# Designing a nanobody against a bacterial oxidoreductase molybdopterin-binding domain-containing protein

The target is a bacterial oxidoreductase molybdopterin-binding domain-containing protein: MKEIISPINFREDRLPPGQHWVDKLIVLDIAGPPPVDLSRYRFRIFGEVEEPAVLLWDDILDLEKVKLTADFHCVTRWSAKDVQWEGFHVNEIKKLVKINHDVKAVMIHSLDGYTTNIPIEYFFDEDVIFAYKLFGKPLPADHGFPLRLVVPKLYAWKSAKFVSGVEFLKEDIPGFWEQRGYHMRGEPWKEERYS

The starting nanobody, numbered sequentially along its chain, is: ELQLVESGGGLVQAGGSLTVSCAASGDLSNINGMGWSRQAPGKERELVAEIFKGGFLHYADTVKGRFTISRDNAKNTLYLQMNSLKPEDTAMYYCAALKVENGYGAYIHWGQGTQVTVSG

Co-folded model of the target and the binder:
């Protein structure tokens, strides 16, 4: 199994400005965990791609597995060290669909109606994965069961819980929190909390 | 099929108050949140206020401190109390509900809207 340690863990300024280390992962979401029936689960890859794809849960589990260790930084000023995730790397999507040349961003879609936008260069990065395990165990409902995007370089609202799909976009358009005054990018070391 | 019907719009003088209501009926299952958006002529629809399952509230900066969203679960009615109204608040006000389908995702149901006009 390939192992990745996020490069953010080796920054000299490892703790971003205005953050405090905590020893547990804090739970935030817009409506609490949605009910999930894995036999009905669909992971959709669509938008600016030549042929959209849909993966069933068993298809997700058949993708090449990766383990990620990364700090986790929340816009509400808490940070957790060395959070351990297991799932598949975002580059598996490039094996499944042909992404149009002029794509600028993705919109991440979630089962609870949550969305977030991510610039394409922050999405296709060495340390970005879709995770279905946390610390060696299946994701708890509070932490994103069945599937969570993990984007260590951005604030935690970009690490969307309950993922149901990835939409490829010609233009970076705002998702849920970004429409509500949060920064379009959310980089912790630049303190990009609000727009 | 979910239905959302707004009421309570009208003409009000600047500095005045108005409450708009949204009655929800039909299929009320799997609603994760409800809210108000508004659209002035020639402008894009903008989010005003929302309330989510579990009590999370959000207000646009332009209305914060002046508007209050609330929900009466017994009546299945969403309210927006608008105080200290300004001419800039003139718009069609739409009720919206975030409907979730297990394993398939979510979509927004919209009402038909109620007109609020602030003069002076």
């Amino acid at each position: 199994m390939k192992e990745i340690i996020s490069p953010i863990n080796f920054r000299e300024d490892r703790l971003p400005p205005g953050q405090h280390w905590v020893d547990k992962l804090i739970v935030l979401d817009i409506a609490g965990p949605p009910p999930v029936d894995l036999s009905r689960y669909r992971f959709r890859i669509f938008g600016e791609v030549e042929e959209p794809a849909v993966l069933l849960w068993d298809d997700i589990l058949d993708l090449e597995k990766v383990k990620l260790t990364a700090d986790f930084h929340c816009v509400t000023r808490w940070s957790a060290k060395d959070v351990q995730w297991e799932g598949f790397h975002v580059n598996e999507i490039k094996k499944l669909v042909k992404i149009n040349h002029d794509v600028k961003a993705v919109m991440i879609h979630s089962l609870d109606g949550y969305t977030t936008n991510i610039p394409i260069e922050y999405f296709f990065d060495e340390d970005v994965i879709f995770a279905y395990k946390l610390f060696g165990k299946p994701l708890p409902a509070d932490h994103g069961f069945p599937l969570r995007l993990v984007v260590p370089k951005l604030y935690a609202w970009k690490s969307a819980k309950f993922v149901s799909g990835v939409e490829f976009l010609k233009e970076d358009i705002p998702g849920f929190w970004e429409q509500r005054g949060y920064h379009m990018r959310g980089e912790p070391w630049k303190e990009e909390r609000y727009s | 099929e979910l239905q959302l019907v707004e009421s309570g719009g009208g003409l009000v003088q600047a500095g005045g108050s108005l409450t708009v209501s949204c009655a929800a009926s039909g299929d009320l299952s799997n609603i994760n949140g409800m809210g108000w958006s508004r659209q002035a002529p020639g402008k894009e629809r903008e989010l005003v206020a929302e309330i989510f399952k579990g009590g999370f509230l959000h207000y646009a900066d332009t209305v914060k401190g002046r508007f209050t969203i609330s929900r009466d679960n017994a009546k299945n009615t969403l309210y927006l109390q608008m105080n200290s109204l300004k001419p800039e608040d003139t718009a069609m006000y739409y009720c919206a509900a975030l409907k979730v389908e297990n394993g398939y995702g979510a979509y927004i149901h919209w009402g038909q809207g109620t007109q609020v006009t602030v003069s002076g």

All structures and binding effects here are computer predictions rather than measurements.

## A106S

What happens if the binder's A106, in CDR3, gains a hydroxyl and becomes serine?

Result: Computed binding goes down. A106 only grazes the target's D112 and G113, and the mutant cannot be placed reliably on the target. The hydroxyl may lose contact with water without finding a new partner.

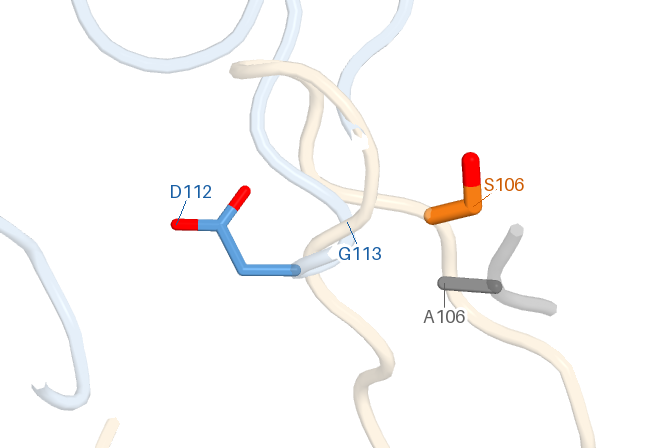
A106S overlaid on the earlier pose near target D112 and G113, with the old side chain gray, the new one orange and target residues blue. In every panel, a dashed line is a polar contact in that particular model; the text goes by what most predictions agree on, which may be fewer bonds.

## H58Q

Can glutamine stand in for the binder's H58 in CDR2?

Result: The mutation is predicted to weaken binding. H58 rests against the target's R180, whereas the mutant has no dependable pose. A flat ring can lie along an arginine side chain, and flexible glutamine probably offers a poorer surface.

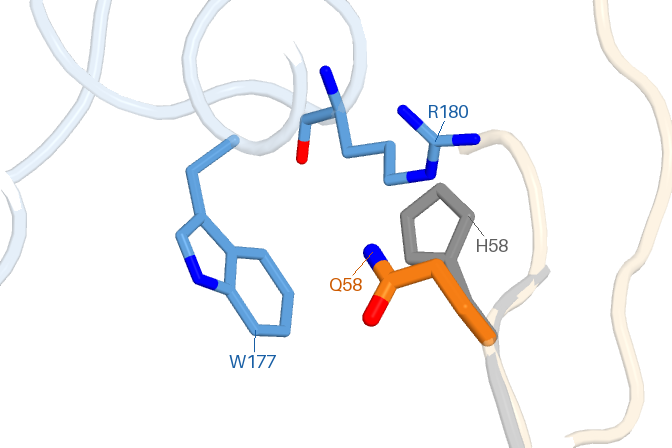
H58Q overlaid on the earlier pose, with target W177 and R180.

## N32S

What if the binder's N32, in CDR1, shortens to serine?

Result: The mutant comes out behind in the prediction. N32 touches the target's A31 and hydrogen-bonds to the backbone of its D112. Serine may be too short to do both, though the mutant's placement is too uncertain to tell.

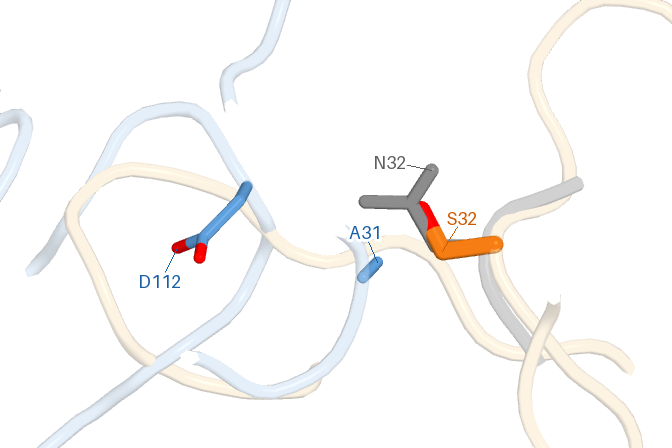
N32S overlaid on the earlier pose, with target A31 and D112.

## L98Q

How does polar glutamine fare in place of the binder's L98 in CDR3?

Result: The predicted effect is negative. L98 lies against the target's G113, and no trustworthy complex emerges with glutamine. The side chains are similar in size, so the loss of nonpolar surface is a plausible cause.

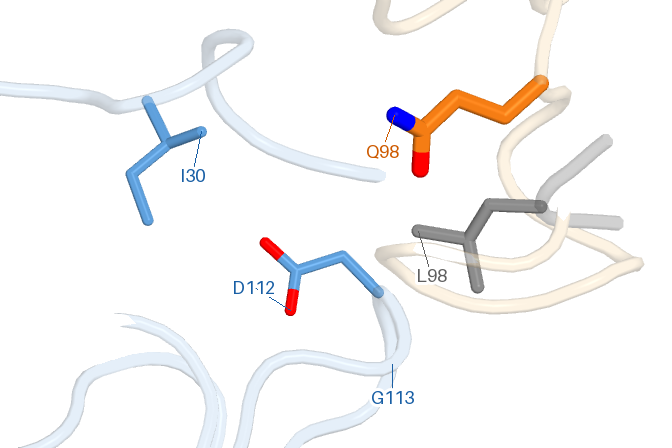
L98Q with target I30, D112 and G113.

## G103D

What does a negative charge do at the binder's G103 in CDR3?

Result: G103D is inferior by the score. The glycine skims the target's R40, Y41, R42 and L111. Nearby arginines might seem to invite aspartate, yet the mutant finds no convincing pose. Space or backbone shape may matter more here than charge.

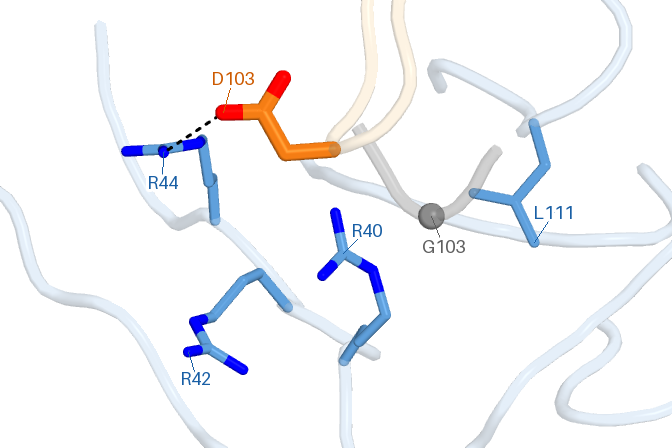
G103D with target R40, R42, R44 and L111.

## G103L

And what about nonpolar leucine at the same position?

Result: Computed binding goes down again, and glycine's light contacts give way to an uncertain pose. Since charged and nonpolar replacements both lose, the loop probably needs glycine's small size or its access to unusual backbone angles.

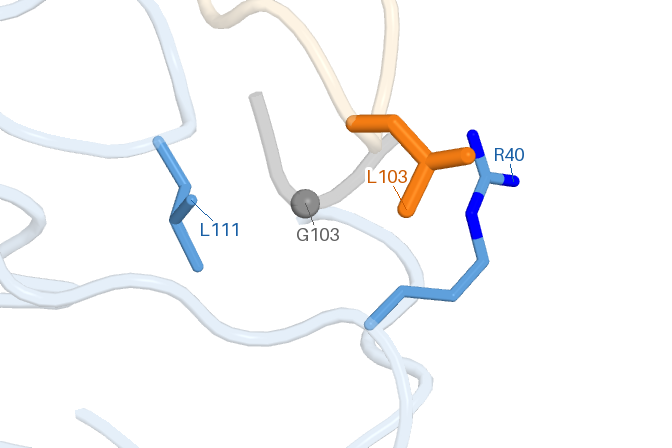
G103L overlaid on the earlier pose, with target R40 and L111.

## G33Y

What follows when the binder's G33, in CDR1, becomes tyrosine?

Result: The predicted effect is negative. G33 has no consistent contact with the target, and the mutant's position is unresolved, so contacts do not explain the loss. The large ring might disturb the binder's own loops.

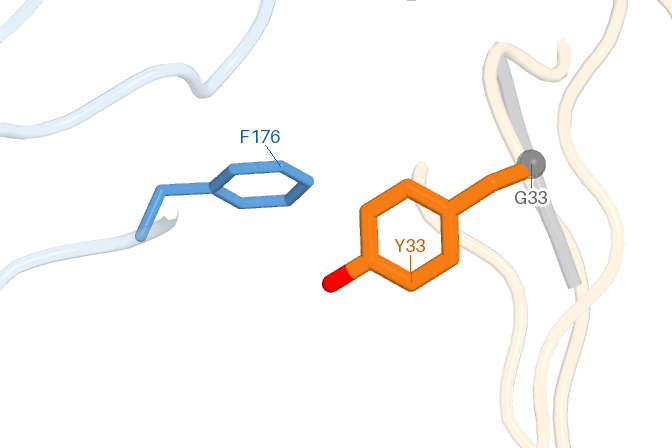
G33Y with target F176.

## K53W

What if tryptophan replaces the binder's K53 in CDR2?

Result: K53W is predicted to weaken binding, so the starting design is still the current lead. Lysine leans on the target's A31, while the mutant cannot be positioned with confidence. A rigid double ring may not fit where a flexible chain does.

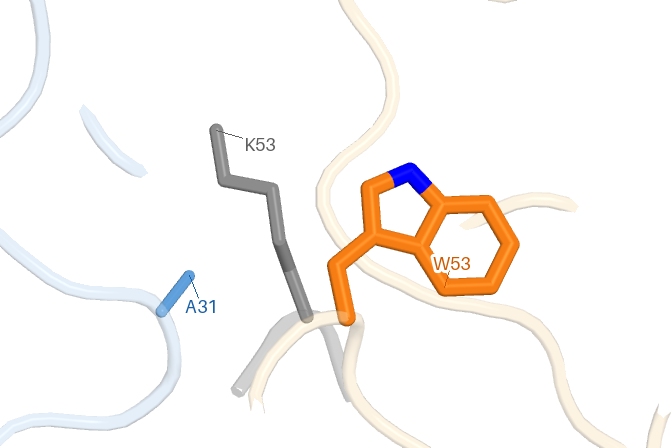
K53W overlaid on the earlier pose, with target A31.

## N32R

Back in CDR1, how does a long, positively charged arginine compare with the binder's N32?

Result: Computed binding goes up, and this mutant becomes the current lead. Like asparagine, R32 touches the target's A31, but it also lies against P34 and D112, and its hydrogen bond goes to the backbone of target G32 instead of D112. Given serine's loss, reach seems to matter, and a positive charge may suit the acidic D112.

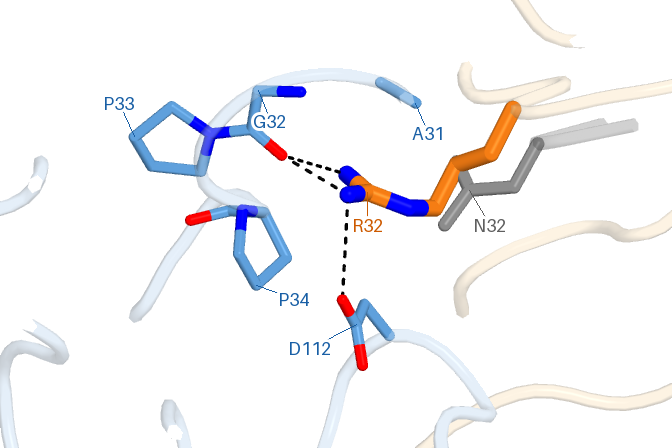
N32R with target A31, G32, P33, P34 and D112.

## N102D

With R32 in place, what comes of turning the binder's N102, in CDR3, into aspartate?

Result: Computed binding is essentially unchanged, and the mutation is not kept. N102 brushes the target's P35 and R40, while D102 forms a salt bridge with R40. The cost of stripping water from both charges may cancel their attraction.

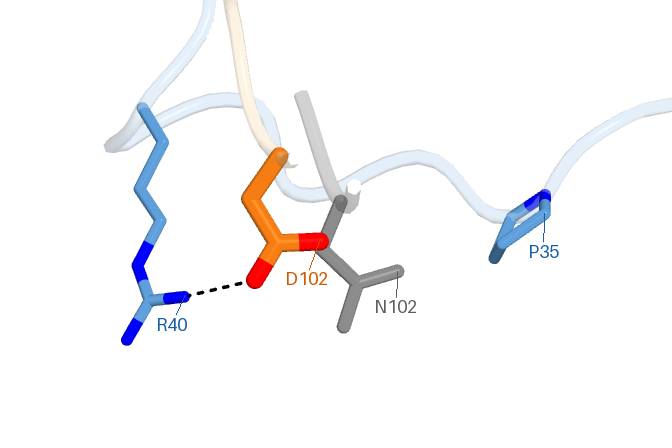
N102D with target P35 and R40.

## F56I

Can isoleucine, also hydrophobic, do the job of the binder's F56 in CDR2?

Result: The mutant comes out far behind in the prediction. F56 sits against the target's I30 and W177, and without it no reliable pose is found. The shorter, branched isoleucine probably cannot span these residues as a broad aromatic ring does.

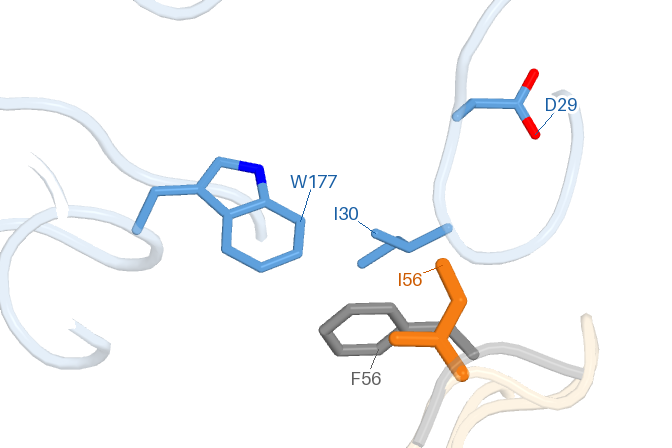
F56I with target D29, I30 and W177.

## H58F

What happens when the binder's H58, in CDR2, trades its polar ring for phenylalanine's?

Result: H58F is predicted to strengthen binding and joins N32R in the current lead. F58 keeps histidine's contact with the target's R180, and elsewhere the binder's Y104 gains a hydrogen bond to target R40. Alongside glutamine's loss, this suggests that R180 prefers a flat ring, particularly a larger, nonpolar one.

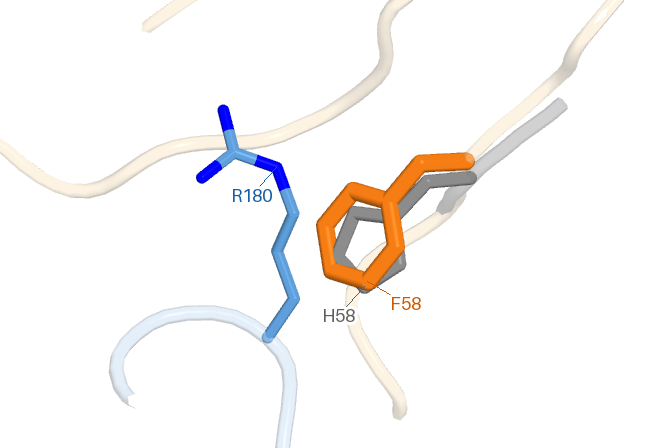
H58F with target R180.

## G54Y

What does tyrosine do in place of the binder's G54 in CDR2?

Result: The predicted effect is positive, and G54Y is added to the current lead. Glycine scarcely reaches the target's I30 and A31. Y54 covers the target loop of D29, I30, A31 and G32, and its backbone hydrogen-bonds to that of I30. The ring probably supplies surface that this loop can settle against. Elsewhere, the binder's K53 and A106 gain contacts with target A31 and D112, respectively, while its framework residue L47 loses contact with target R180.

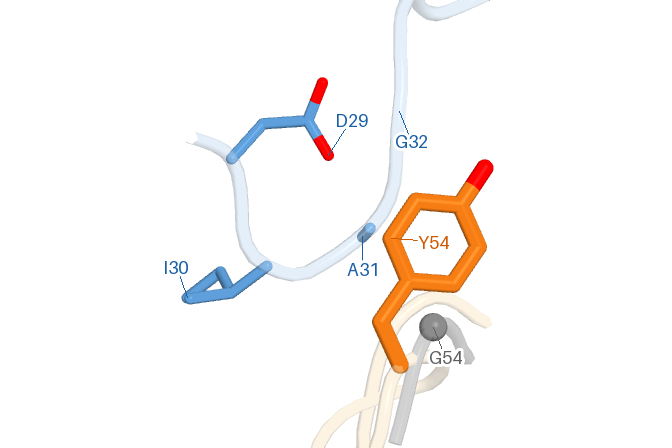
G54Y with target D29, I30, A31 and G32.

## G105F

How does phenylalanine fare at another binder glycine, G105 in CDR3?

Result: The mutant is inferior to the current lead by the score. F105 makes only glancing contact with the target's L111, just as glycine does. The ring adds bulk without new packing and may restrict the loop.

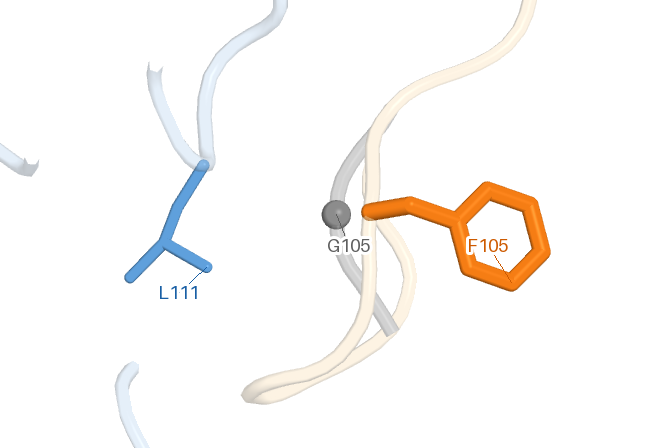
G105F with target L111.

## Y54N

What if the binder's Y54, in CDR2, becomes the smaller asparagine?

Result: Computed binding goes down. N54 keeps the packing and backbone hydrogen bond with the target's I30 and adds a hydrogen bond to the backbone of D29, while the binder's R32 picks up contact with target P34. However, the packing against target D29, A31 and G32 disappears. Broad coverage appears to be worth more than the extra bond.

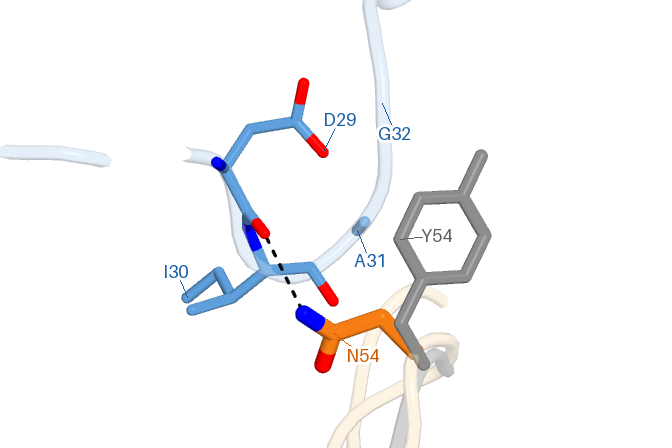
Y54N with target D29, I30, A31 and G32.

## L98F

How does a larger hydrophobic residue, phenylalanine, compare with the binder's L98 in CDR3?

Result: It comes out behind in the prediction. In the current lead, L98 just brushes the target's D112, and F98 has no lasting target contact. Since glutamine also loses, leucine's shape may help support CDR3, though the contacts alone do not settle this.

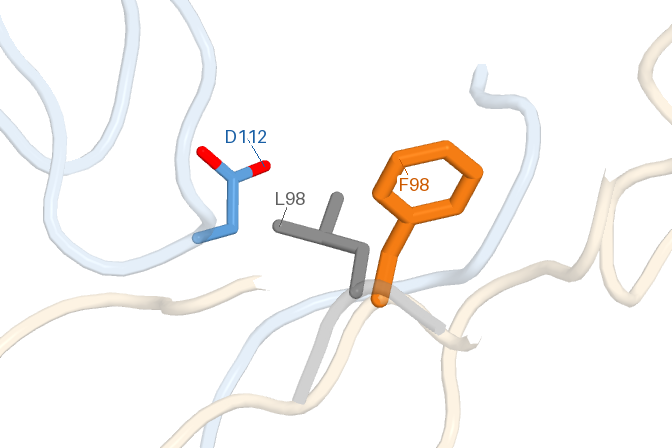
L98F with target D112.

## Y54F

What happens if the binder's Y54, in CDR2, sheds its hydroxyl to become phenylalanine?

Result: The two are about level in the prediction, and the current lead keeps Y54. F54 covers the same target residues, D29 through G32, and retains the backbone hydrogen bond to I30. The ring, rather than the hydroxyl, seems to provide the benefit.

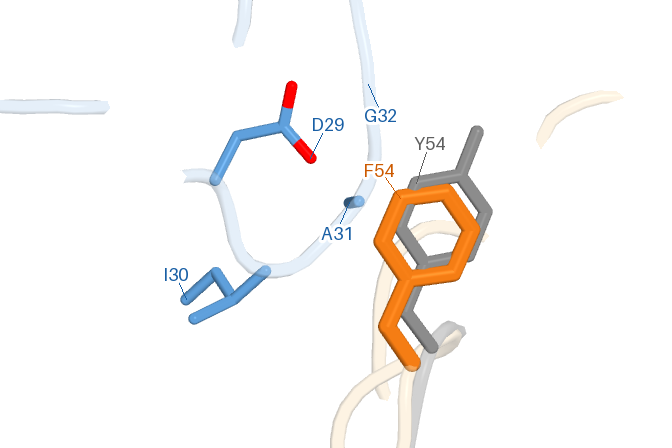
Y54F with target D29, I30, A31 and G32.

## N32R, H58F and G54Y together

The best design overall carries these three mutations. It comes out far ahead of the start in the prediction, and its interface is modelled with moderate confidence.

Its sequence is: ELQLVESGGGLVQAGGSLTVSCAASGDLSNIRGMGWSRQAPGKERELVAEIFKYGFLFYADTVKGRFTISRDNAKNTLYLQMNSLKPEDTAMYYCAALKVENGYGAYIHWGQGTQVTVSG

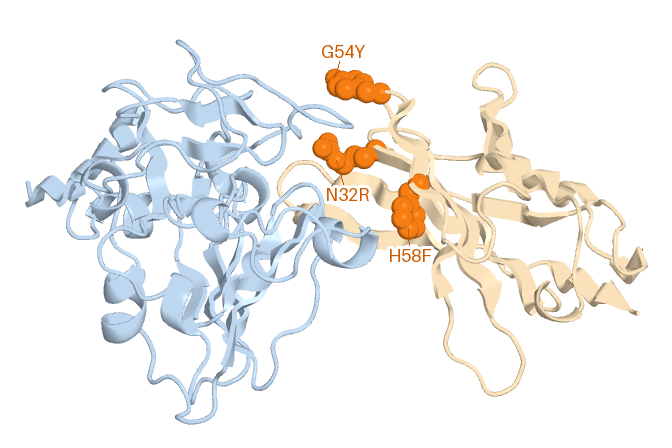
The final complex, with the target pale blue, the binder pale orange and the side chains from N32R, H58F and G54Y as orange spheres.

So what does this target want from a binder? The predictions favor an aromatic CDR2. The binder's F52 and F56 meet the hydrophobic patch of target I30, F176 and W177, and tyrosine or phenylalanine at binder position 54 covers the target loop from D29 to G32. The binder's F58 rests on target R180, which also forms a salt bridge with binder E50. In CDR1, they favor a long, positive R32, which in the final model forms a salt bridge with target D112 and hydrogen-bonds to the backbones of target G32 and D112. In CDR3, V100 and Y104 contact target D112 and R40, respectively, though like E50 and F52 they are untested by mutation.

The predictions argue most strongly against trading the binder's F56 ring for isoleucine. They also disfavor amides at binder positions 54 and 58, serine at 32 or 106, tryptophan at 53, and the replacements tried for L98, G33, G103 and G105. Added bulk is favored where it gains real contact with the target, while an extra salt bridge or hydrogen bond does not by itself ensure better computed binding.